The target was methyltransferase type 11 from Bacteroidota, possibly a single domain of it.

Target sequence: MKTVKIFKTNVRNYKDVANIVTSLLIIYPSYKINFDLADGDNILRIEANQCEIDTDQIMQYMVSIGYSCEGIE

Starting antibody Fv, with each chain numbered sequentially: VH: QVQLVQSGAEVKKPGASVKVSCKASGYTSPFLLINWVRQATGQGLEWMGWIVTLNGRTGYAQKFQGRVTMTRNTSISTAYMELSSLRSEDTAVYYCARGKTPDTKFRFDYWGQGTTVTVSS VL: QSVLTQPPSVSAAPGQKVTISCSGSSSNIGSYDVSWYQQLPGTAPKLLIYDNNKRPSGIPDRFSGSKSGTSATLGITGLQTGDEADYYCGTSDSSNIFGSVFGGGTKLTVL

The two are predicted to dock like this:
């Protein structure tokens, strides 16, 4: 059904969030993507309906644009 | 260092198709958009479209919808642009270009050397 | 023609400065960052300015960029004969998903 993956990042501001979300939606148009920067962990949340989330690709993407990204359970 | 090396010049007749290749070397990312831009002699730059190397998604300029097809072969780090139903006004130098990062910002840090396509009867 | 409007040509003497304008709309320059490209005769374009006013490594600081509203400007000081080239502005356009638009280009002549 729905799959959810959560990542801790070092993304610090919502201008960068907007750029990242837009770019990820080009690559993965079916994902629902949200950031929460209010908690010092700077959380990236990805939800997919009826498909898998490739967490290794998500982490590789974030590193390729200059951010840390670590999956959390 | 990143390099984009394109296929050689082509001479085509009207109505034919041309397929130009763009091979990336050096550090590359599977998430980057490879853009195609053309330039007729003495004219400006004209954006044609992009392809995401990871999954092959494309976005084409409206002017080229129905005539352009962009593909890639990830195992050899090569993108392709095919333009069909060629006309004399398609005579141009065709460039591939990409940014340093896969974000949404418009910047083309790396350009291929260009491929001259001549369409003449 | 071009979505972004540039003057067709500009000229100045060595050592002087020149500016090149790029006019767009709210759907492009008004919403997205601008880049500038230098194209020397017979060569591929080269990135000169990105994110409105930033220089890639290797671009001297006599090249500058700015953006205000729906317009952008490239500034070149201390003109050299090697600066003689075509200059293009470029940006995204909200009417195309990640679509790009370029200005018509400006030929800089150094006299």
């Amino acid at each position: 059904m729905k799959t959810v993956k959560i990542f801790k990042t070092n993304v610090r501001n919502y201008k960068d969030v907007a750029n990242i979300v837009t770019s990820l939606l080009i690559i993965y148009p079916s994902y629902k993507i949200n950031f929460d920067l209010a908690d010092g962990d700077n959380i990236l949340r990805i939800e997919a309906n009826q498909c898998e989330i490739d967490t290794d690709q998500i982490m590789q993407y974030m590193v390729s644009i200059g951010y840390s990204c670590e999956g959390i359970e | 260092q990143v390099q984009l090396v394109q296929s050689g010049a082509e001479v085509k007749k009207p109505g034919a198709s041309v397929k130009v290749s763009c091979k990336a070397s050096g550090y590359t990312s599977p998430f980057l958009l490879i853009n195609w831009v053309r330039q007729a002699t003495g004219q400006g730059l004209e954006w044609m479209g992009w392809i995401v190397t990871l999954n092959g998604r494309t976005g084409y300029a409206q002017k080229f919808q129905g005539r352009v097809t962009m593909t890639r072969n990830t195992s050899i780090s090569t993108a392709y642009m095919e333009l069909s139903s060629l006309r004399s006004e398609d005579t141009a130098v065709y460039y591939c270009a990409r940014g340093k990062t896969p974000d949404t910002k418009f910047r083309f840090d790396y350009w291929g050397q260009g491929t001259t396509v001549t369409v003449s009867s | 023609q071009s979505v972004l409007t540039q003057p067709p040509s500009v000229s100045a003497a060595p050592g002087q400065k020149v500016t090149i304008s790029c006019s767009g709309s709210s759907s492009n320059i008004g919403s997205y960052d601008v880049s500038w490209y230098q194209q020397l005769p017979g060569t591929a374009p080269k990135l000169l300015i990105y994110d409105n006013n930033k220089r890639p490594s290797g671009i001297p600081d006599r090249f500058s960029g700015s953006k205000s509203g729906t317009s952008a400007t490239l500034g070149i000081t201390g003109l050299q004969t090697g600066d003689e080239a075509d200059y293009y502005c470029g940006t995204s356009d909200s009417s195309n998903i990640f679509g790009s638009v370029f200005g018509g280009g400006t030929k800089l002549t150094v006299l």

Every structure and outcome described here was computed, and none was tested by experiment.

The first step changed heavy Ser29 to Asn, and the variant was predicted to bind more tightly than the starting design. In CDR-H1, the serine had made no consistent contact, whereas the longer asparagine just reached target Ser64. Elsewhere, the backbone of heavy Thr104 lost its hydrogen bond to target Ser23, so the contacts did not readily explain the gain. The variant became the parent, the design on which further substitutions were made and against which they were judged.

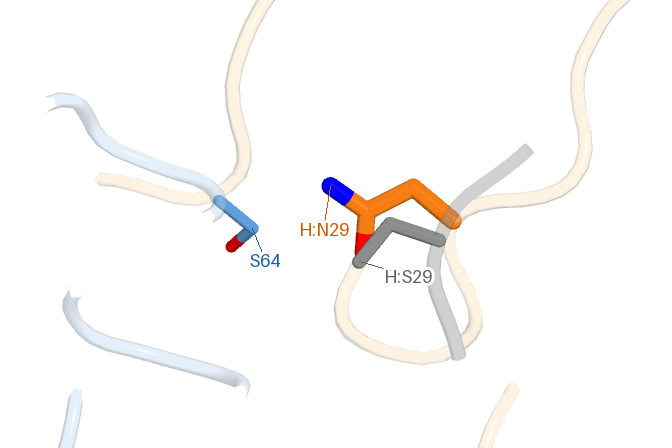
Heavy Ser29 to Asn beside target Ser64, with the old side chain in gray, the new one in orange and the target in blue. The close-ups each come from a single predicted structure, whose polar contacts are dashed; the discussion ignores those that don't recur across predictions.

Step 2 combined heavy Phe31 to Leu with heavy Asp103 to Glu. In their presence, predicted binding appeared greatly diminished. The Phe31 ring, in CDR-H1, had nestled among target Ile27, Gln57, Gln60 and Tyr61, while Asp103, in CDR-H3, had only grazed target Ser23, Tyr61 and Ile65. The variant could not be placed reliably on the target, leaving its new contacts unknown. Losing the broad aromatic face was a plausible cause, but the two substitutions were not separated, and both were dropped.

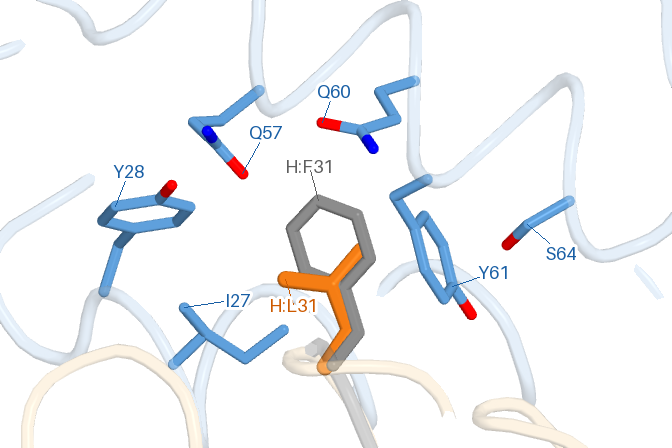
Heavy Phe31 to Leu among target Ile27, Gln57, Gln60 and Tyr61.

Following heavy Phe31 to Tyr and heavy Pro102 to Ile in step 3, the modelled complex was far less stable. In the parent, Pro102 of CDR-H3 lay against target Tyr61 and Ile65, so both substituted residues had shared the same target tyrosine. No dependable binding arrangement emerged. Two larger side chains may have crowded this patch, though either could have sufficed, and the parent stayed.

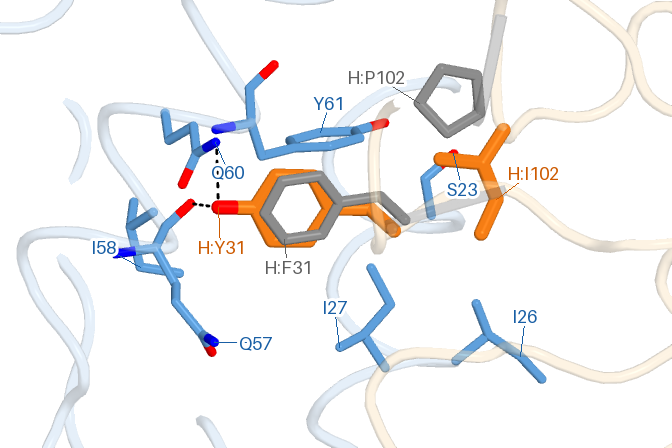
Heavy Phe31 to Tyr and Pro102 to Ile, with target Ile26, Ile27, Gln57, Gln60 and Tyr61.

Step 4 made heavy Phe31 to Tyr alone, which was computed to be a strongly affinity-reducing change. One added hydroxyl was enough to leave the antibody without a well-defined position. The site formed by target Ile27, Gln57, Gln60 and Tyr61 may have lacked room for it, or a partner to replace the hydrogen bonds that a hydroxyl gives up on leaving water. Phenylalanine was retained.

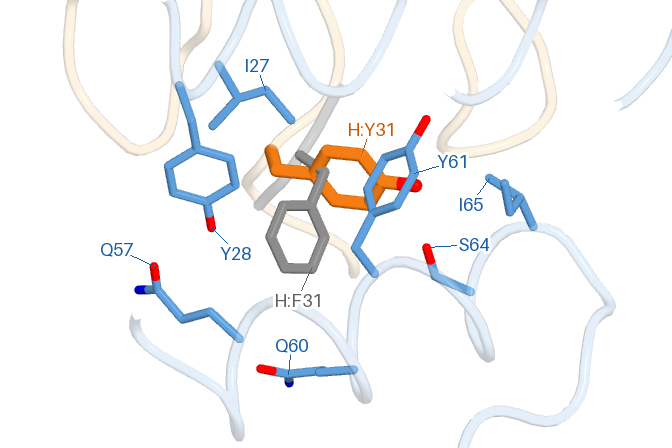
Heavy Phe31 to Tyr, overlaid on the parent's pose, with target Ile27, Gln57, Gln60 and Tyr61.

Once heavy Asn55 to Tyr and light Ile97 to Leu were made in step 5, the predicted interaction was severely undermined. Heavy Asn55, in CDR-H2, had hydrogen bonded to the backbone of target Ile27, while light Ile97, in CDR-L3, had no regular partner. The variant's placement was uncertain. A bulky ring could hardly reproduce the geometry of a short amide, which made the heavy substitution the likelier cause without proving it. Neither was kept.

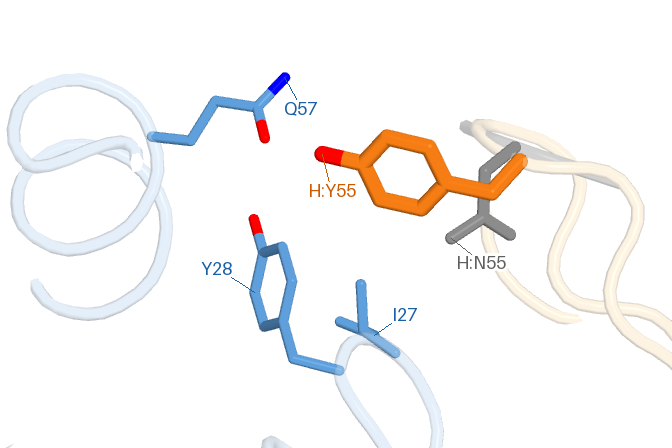
Heavy Asn55 to Tyr, overlaid on the parent's pose, with target Ile27, Tyr28 and Gln57.

The step 6 variant, carrying heavy Arg57 to Met and heavy Thr104 to His, was predicted to bind far less tightly. Arg57, in CDR-H2, had hydrogen bonded to the backbone of target Ile26 and leaned on target Pro29, whereas Thr104, in CDR-H3, had no lasting contact in this parent. No convincing complex formed. Methionine lacks arginine's hydrogen bond donors, and histidine added bulk near the interface, so either might have been responsible. The pair was set aside.

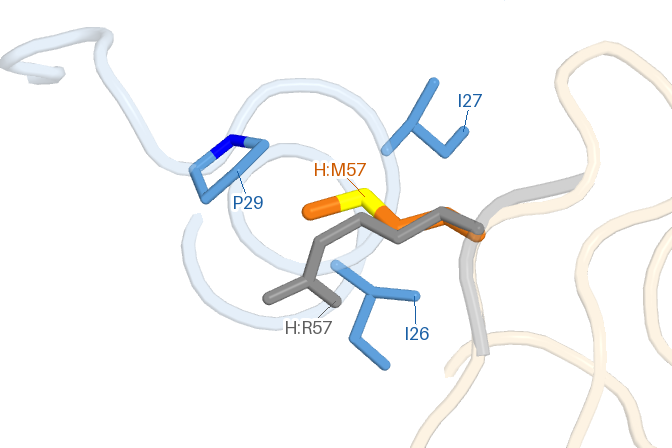
Heavy Arg57 to Met, overlaid on the parent's pose, with target Ile26, Ile27 and Pro29.

With heavy Pro102 to Gln in step 7, modelled binding appeared sharply diminished. The proline's fit against target Tyr61 and Ile65 gave way to an unresolved arrangement. Proline both restricts the backbone and offers a compact nonpolar ring that sits well on aromatic side chains. Flexible, polar glutamine probably served neither purpose, and proline stayed.

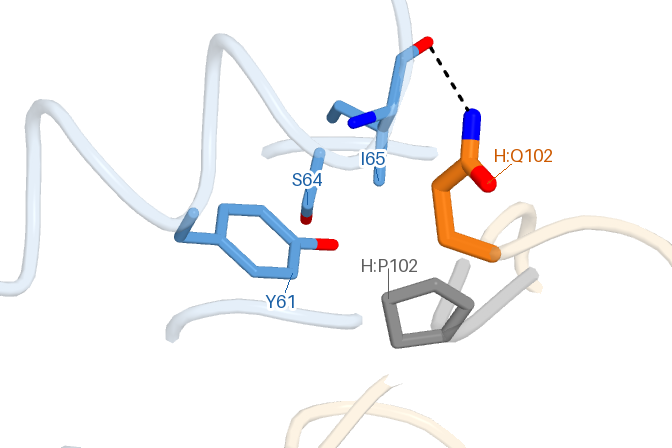
Heavy Pro102 to Gln beside target Tyr61, Ser64 and Ile65.

After heavy Phe31 to Gly in step 8, the computed complex was much less stable. Glycine removed the whole side chain that had met target Ile27, Gln57, Gln60 and Tyr61, and the antibody no longer settled into a clear position. Taken with the tyrosine result, this suggested a site that needed filling but was particular about size and polarity. The parent was unchanged.

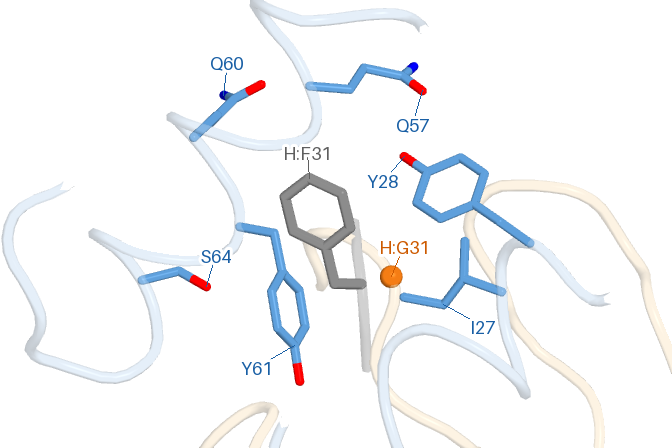
Heavy Phe31 to Gly, overlaid on the parent's pose, with target Ile27, Gln57, Gln60 and Tyr61.

Step 9 paired heavy Thr101 to Ser with light Ser92 to Lys, together a predicted affinity-enhancing change. Heavy position 101, in CDR-H3, had no persistent contact before or after. Light position 92, in CDR-L3, went from having none to brushing target Thr22. So faint a contact explained little, and an adjustment of the loops was only a possibility. Both substitutions entered the new parent.

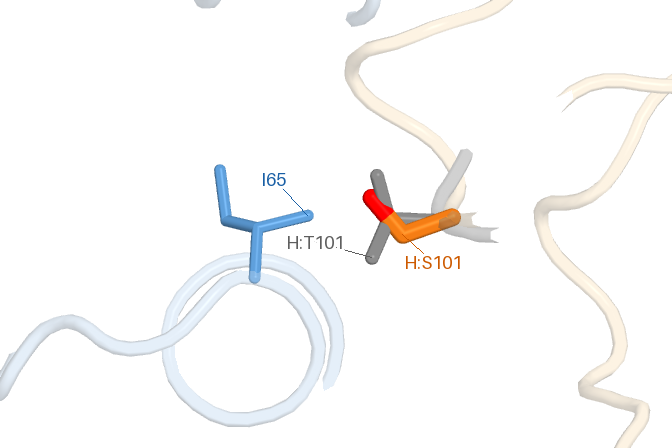
Heavy Thr101 to Ser, with target Ile65.

Once light Gly30 to Glu was made in step 10, the modelled interaction was undermined. Neither residue at this CDR-L1 position engaged the target, yet contacts shifted in CDR-H3. Heavy Thr104 gained a hydrogen bond to target Asn19, contact with target Thr22 and a backbone hydrogen bond to target Ser23. Meanwhile, heavy Lys105 came away from target Ser23, and heavy Phe106 from target Ile26. The new hydrogen bonds may not have repaid the lost packing, and the substitution was not kept.

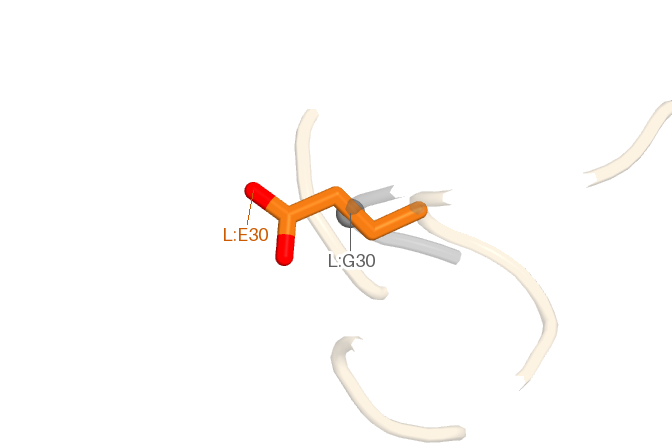
Light Gly30 to Glu, with no target residue near enough to draw.

In step 11, heavy Pro102 to Val and heavy Phe106 to Lys gave a variant expected to bind far less tightly. In this parent, Pro102 rested on target Tyr61 and Ile65 and also hydrogen bonded through its backbone to target Ser23, while Phe106 covered target Ile26. The new contacts could not be established. Valine may have reshaped the loop, and a charged lysine would be a poor partner for isoleucine. Both were discarded.

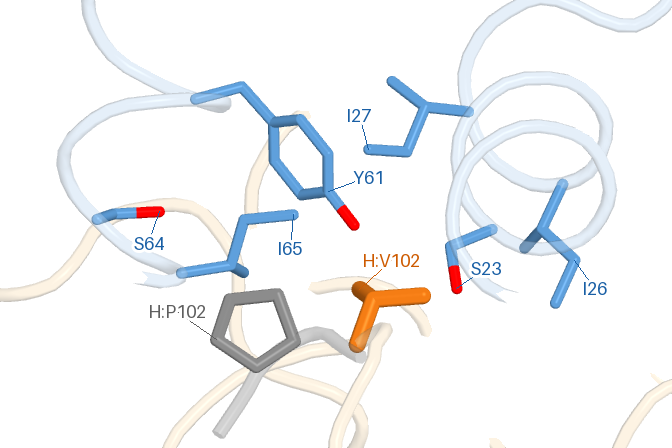
Heavy Pro102 to Val, with target Ser23, Tyr61 and Ile65.

Step 12 introduced heavy Thr53 to Pro and heavy Lys105 to Pro, and predicted binding appeared greatly enhanced. Position 53, in CDR-H2, made no regular contact in either form. Lys105 had lain against target Ser23 and Ile26, which the proline only skimmed, but nearby heavy Asp103 gained contacts with target Asn19 and Ile20. One or both prolines may have held a loop in a shape suited to the target, lowering the cost of ordering it on binding. Their separate contributions were unknown, and both were carried forward.

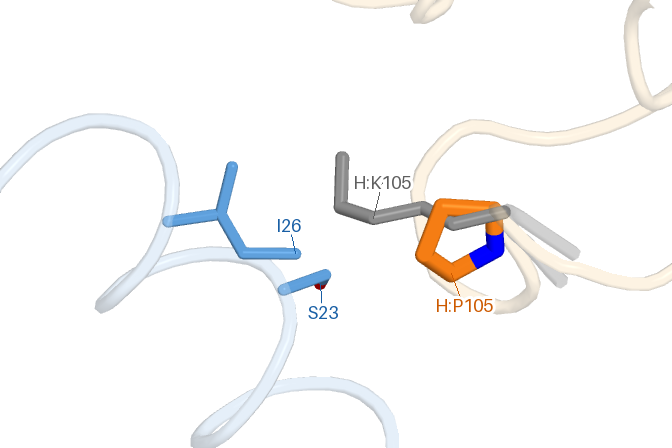
Heavy Lys105 to Pro beside target Ser23 and Ile26.

Following heavy Arg57 to Phe and heavy Asp103 to Thr in step 13, the predicted complex was far less stable. Phenylalanine kept the contact with target Pro29, by then the arginine's only steady partner, and threonine met target Asn19, Ile20 and Ile65 as aspartate had. The contacts therefore did not explain the loss. Each substitution removed a charge, which might have mattered for electrostatics or loop shape. The parent was retained.

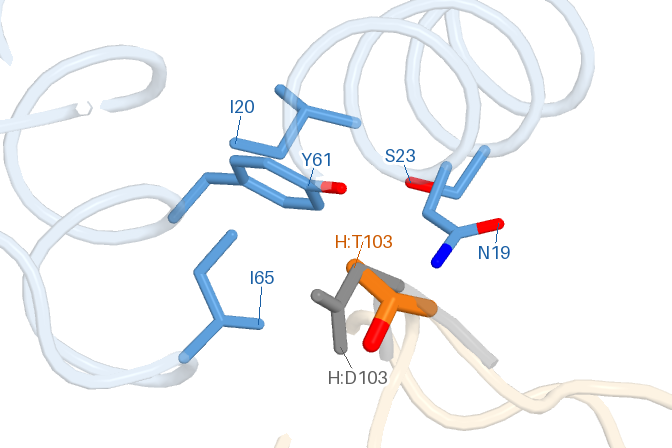
Heavy Asp103 to Thr among target Asn19, Ile20 and Ile65.

Step 14 applied light Gly30 to Glu to the current parent, where it was computed to be roughly affinity-neutral. Again neither residue engaged the target, but this time no contacts shifted elsewhere. Perhaps the added prolines had made the interface harder to disturb; in any case, the same substitution had fared differently in different backgrounds. With no gain, glycine stayed.

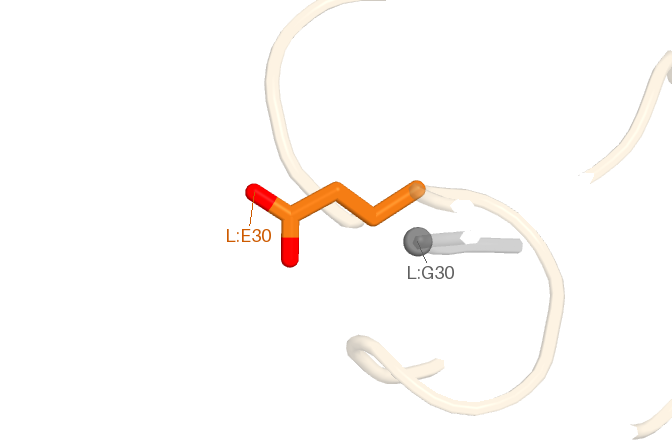
Light Gly30 to Glu, with no target residue within drawing range.

Once heavy Leu54 to Val and heavy Asp103 to His were made in step 15, the predicted interaction was badly undermined. Leu54, in CDR-H2, had pressed against target Gln57, whereas the shorter valine made only glancing contact with target Ile27 and Gln57. Histidine retained the aspartate's neighbours, target Asn19, Ile20 and Ile65. Looser packing, loss of the small acidic side chain, or both could have been responsible. Neither substitution was adopted.

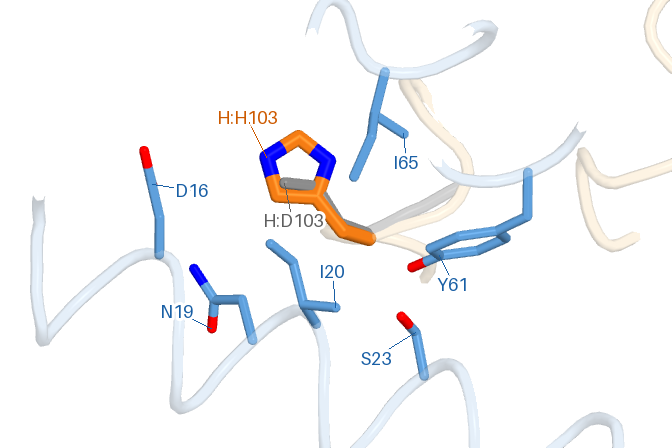
Heavy Asp103 to His among target Asp16, Asn19, Ile20 and Ile65.

The step 16 variant, with heavy Phe31 to Trp and heavy Pro102 to Arg, was modelled as binding much less tightly. Both residues that met target Tyr61 had grown, and no trustworthy placement was found. Tryptophan may have been too large for the space by target Ile27, and arginine would have brought charge toward nonpolar target Ile65. The parent stood.

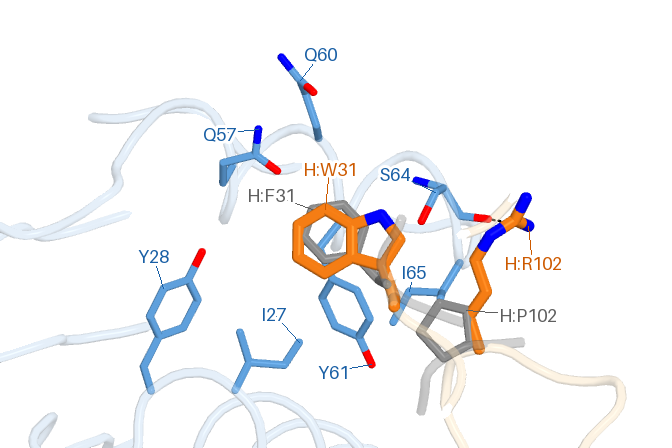
Heavy Phe31 to Trp and Pro102 to Arg, with target Ile27, Gln57, Gln60, Tyr61 and Ile65.

In the presence of heavy Val52 to Tyr in step 17, computed binding appeared greatly diminished. This CDR-H2 position still touched target Ile27, but its surroundings rearranged. Heavy Phe31 lost target Ile27 and gained target Ser64, heavy Leu33 moved from target Ile26 to Ile27, and heavy Trp50 also picked up that isoleucine. Heavy Asn55 lost its hydrogen bond to the target Ile27 backbone. The large ring seemed to have pushed its neighbours out of more favorable positions, and valine was kept.

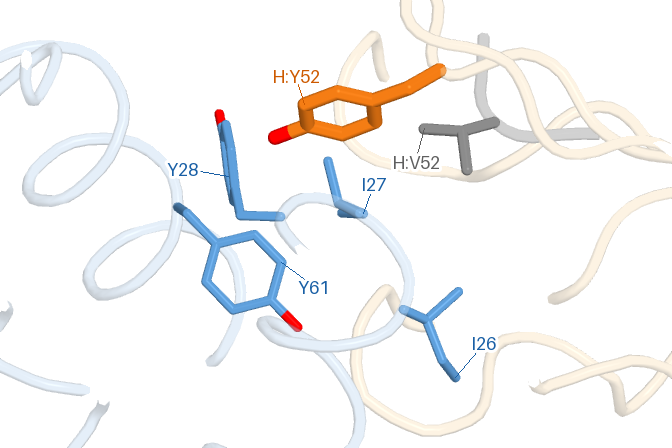
Heavy Val52 to Tyr, with target Ile26, Ile27, Tyr28 and Tyr61.

Following heavy Leu54 to Arg and heavy Pro102 to Gln in step 18, the modelled complex was far less stable. Leu54 had met target Gln57, and Pro102 target Tyr61 and Ile65, but the variant had no clear binding arrangement. The glutamine alone had been very costly in an earlier parent, so little could be inferred about the arginine. Both were dropped.

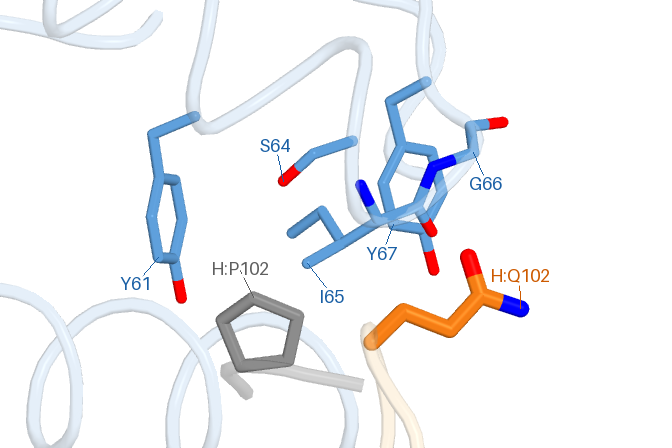
Heavy Pro102 to Gln, overlaid on the parent's pose, with target Tyr61, Ser64 and Ile65.

The best design overall was the parent established in step 12, carrying heavy Ser29 to Asn, Thr53 to Pro, Thr101 to Ser and Lys105 to Pro, along with light Ser92 to Lys. It was predicted to bind far more tightly than the starting design, through a confidently modelled interface.

Final sequence: VH: QVQLVQSGAEVKKPGASVKVSCKASGYTNPFLLINWVRQATGQGLEWMGWIVPLNGRTGYAQKFQGRVTMTRNTSISTAYMELSSLRSEDTAVYYCARGKSPDTPFRFDYWGQGTTVTVSS VL: QSVLTQPPSVSAAPGQKVTISCSGSSSNIGSYDVSWYQQLPGTAPKLLIYDNNKRPSGIPDRFSGSKSGTSATLGITGLQTGDEADYYCGTKDSSNIFGSVFGGGTKLTVL

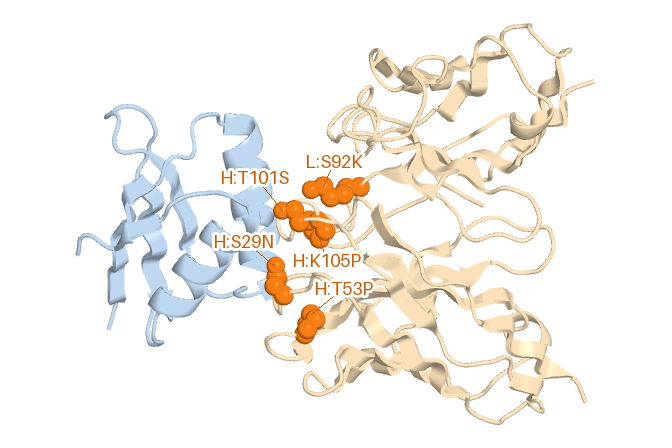
The whole final complex, with the target in pale blue, the antibody in pale orange and the side chains that differ from the start as orange spheres.

The predictions favored a binder that fitted closely around the helical target residues Ile26, Ile27, Tyr61 and Ile65. The clearest preferences, each supported by single substitutions, were for phenylalanine at heavy 31, proline at heavy 102 and compact valine over a bulky ring at heavy 52. Around these, nonpolar heavy Leu33, Trp50 and Phe106 and light Phe98 enclosed target Ile26. Heavy Asn55 supplied a short amide for the target Ile27 backbone, and light Asp33, never varied, formed a salt bridge with target Lys15. Keeping heavy Leu54, Asn55, Arg57, Asp103 and Phe106 was also favored, although that evidence came only from paired substitutions.

Predicted gains came from the margins of this core, the largest from a pair of prolines in CDR-H2 and CDR-H3. The predictions argued against enlarging, removing or adding polarity to the central side chains, and against accepting new hydrogen bonds at the price of established nonpolar packing.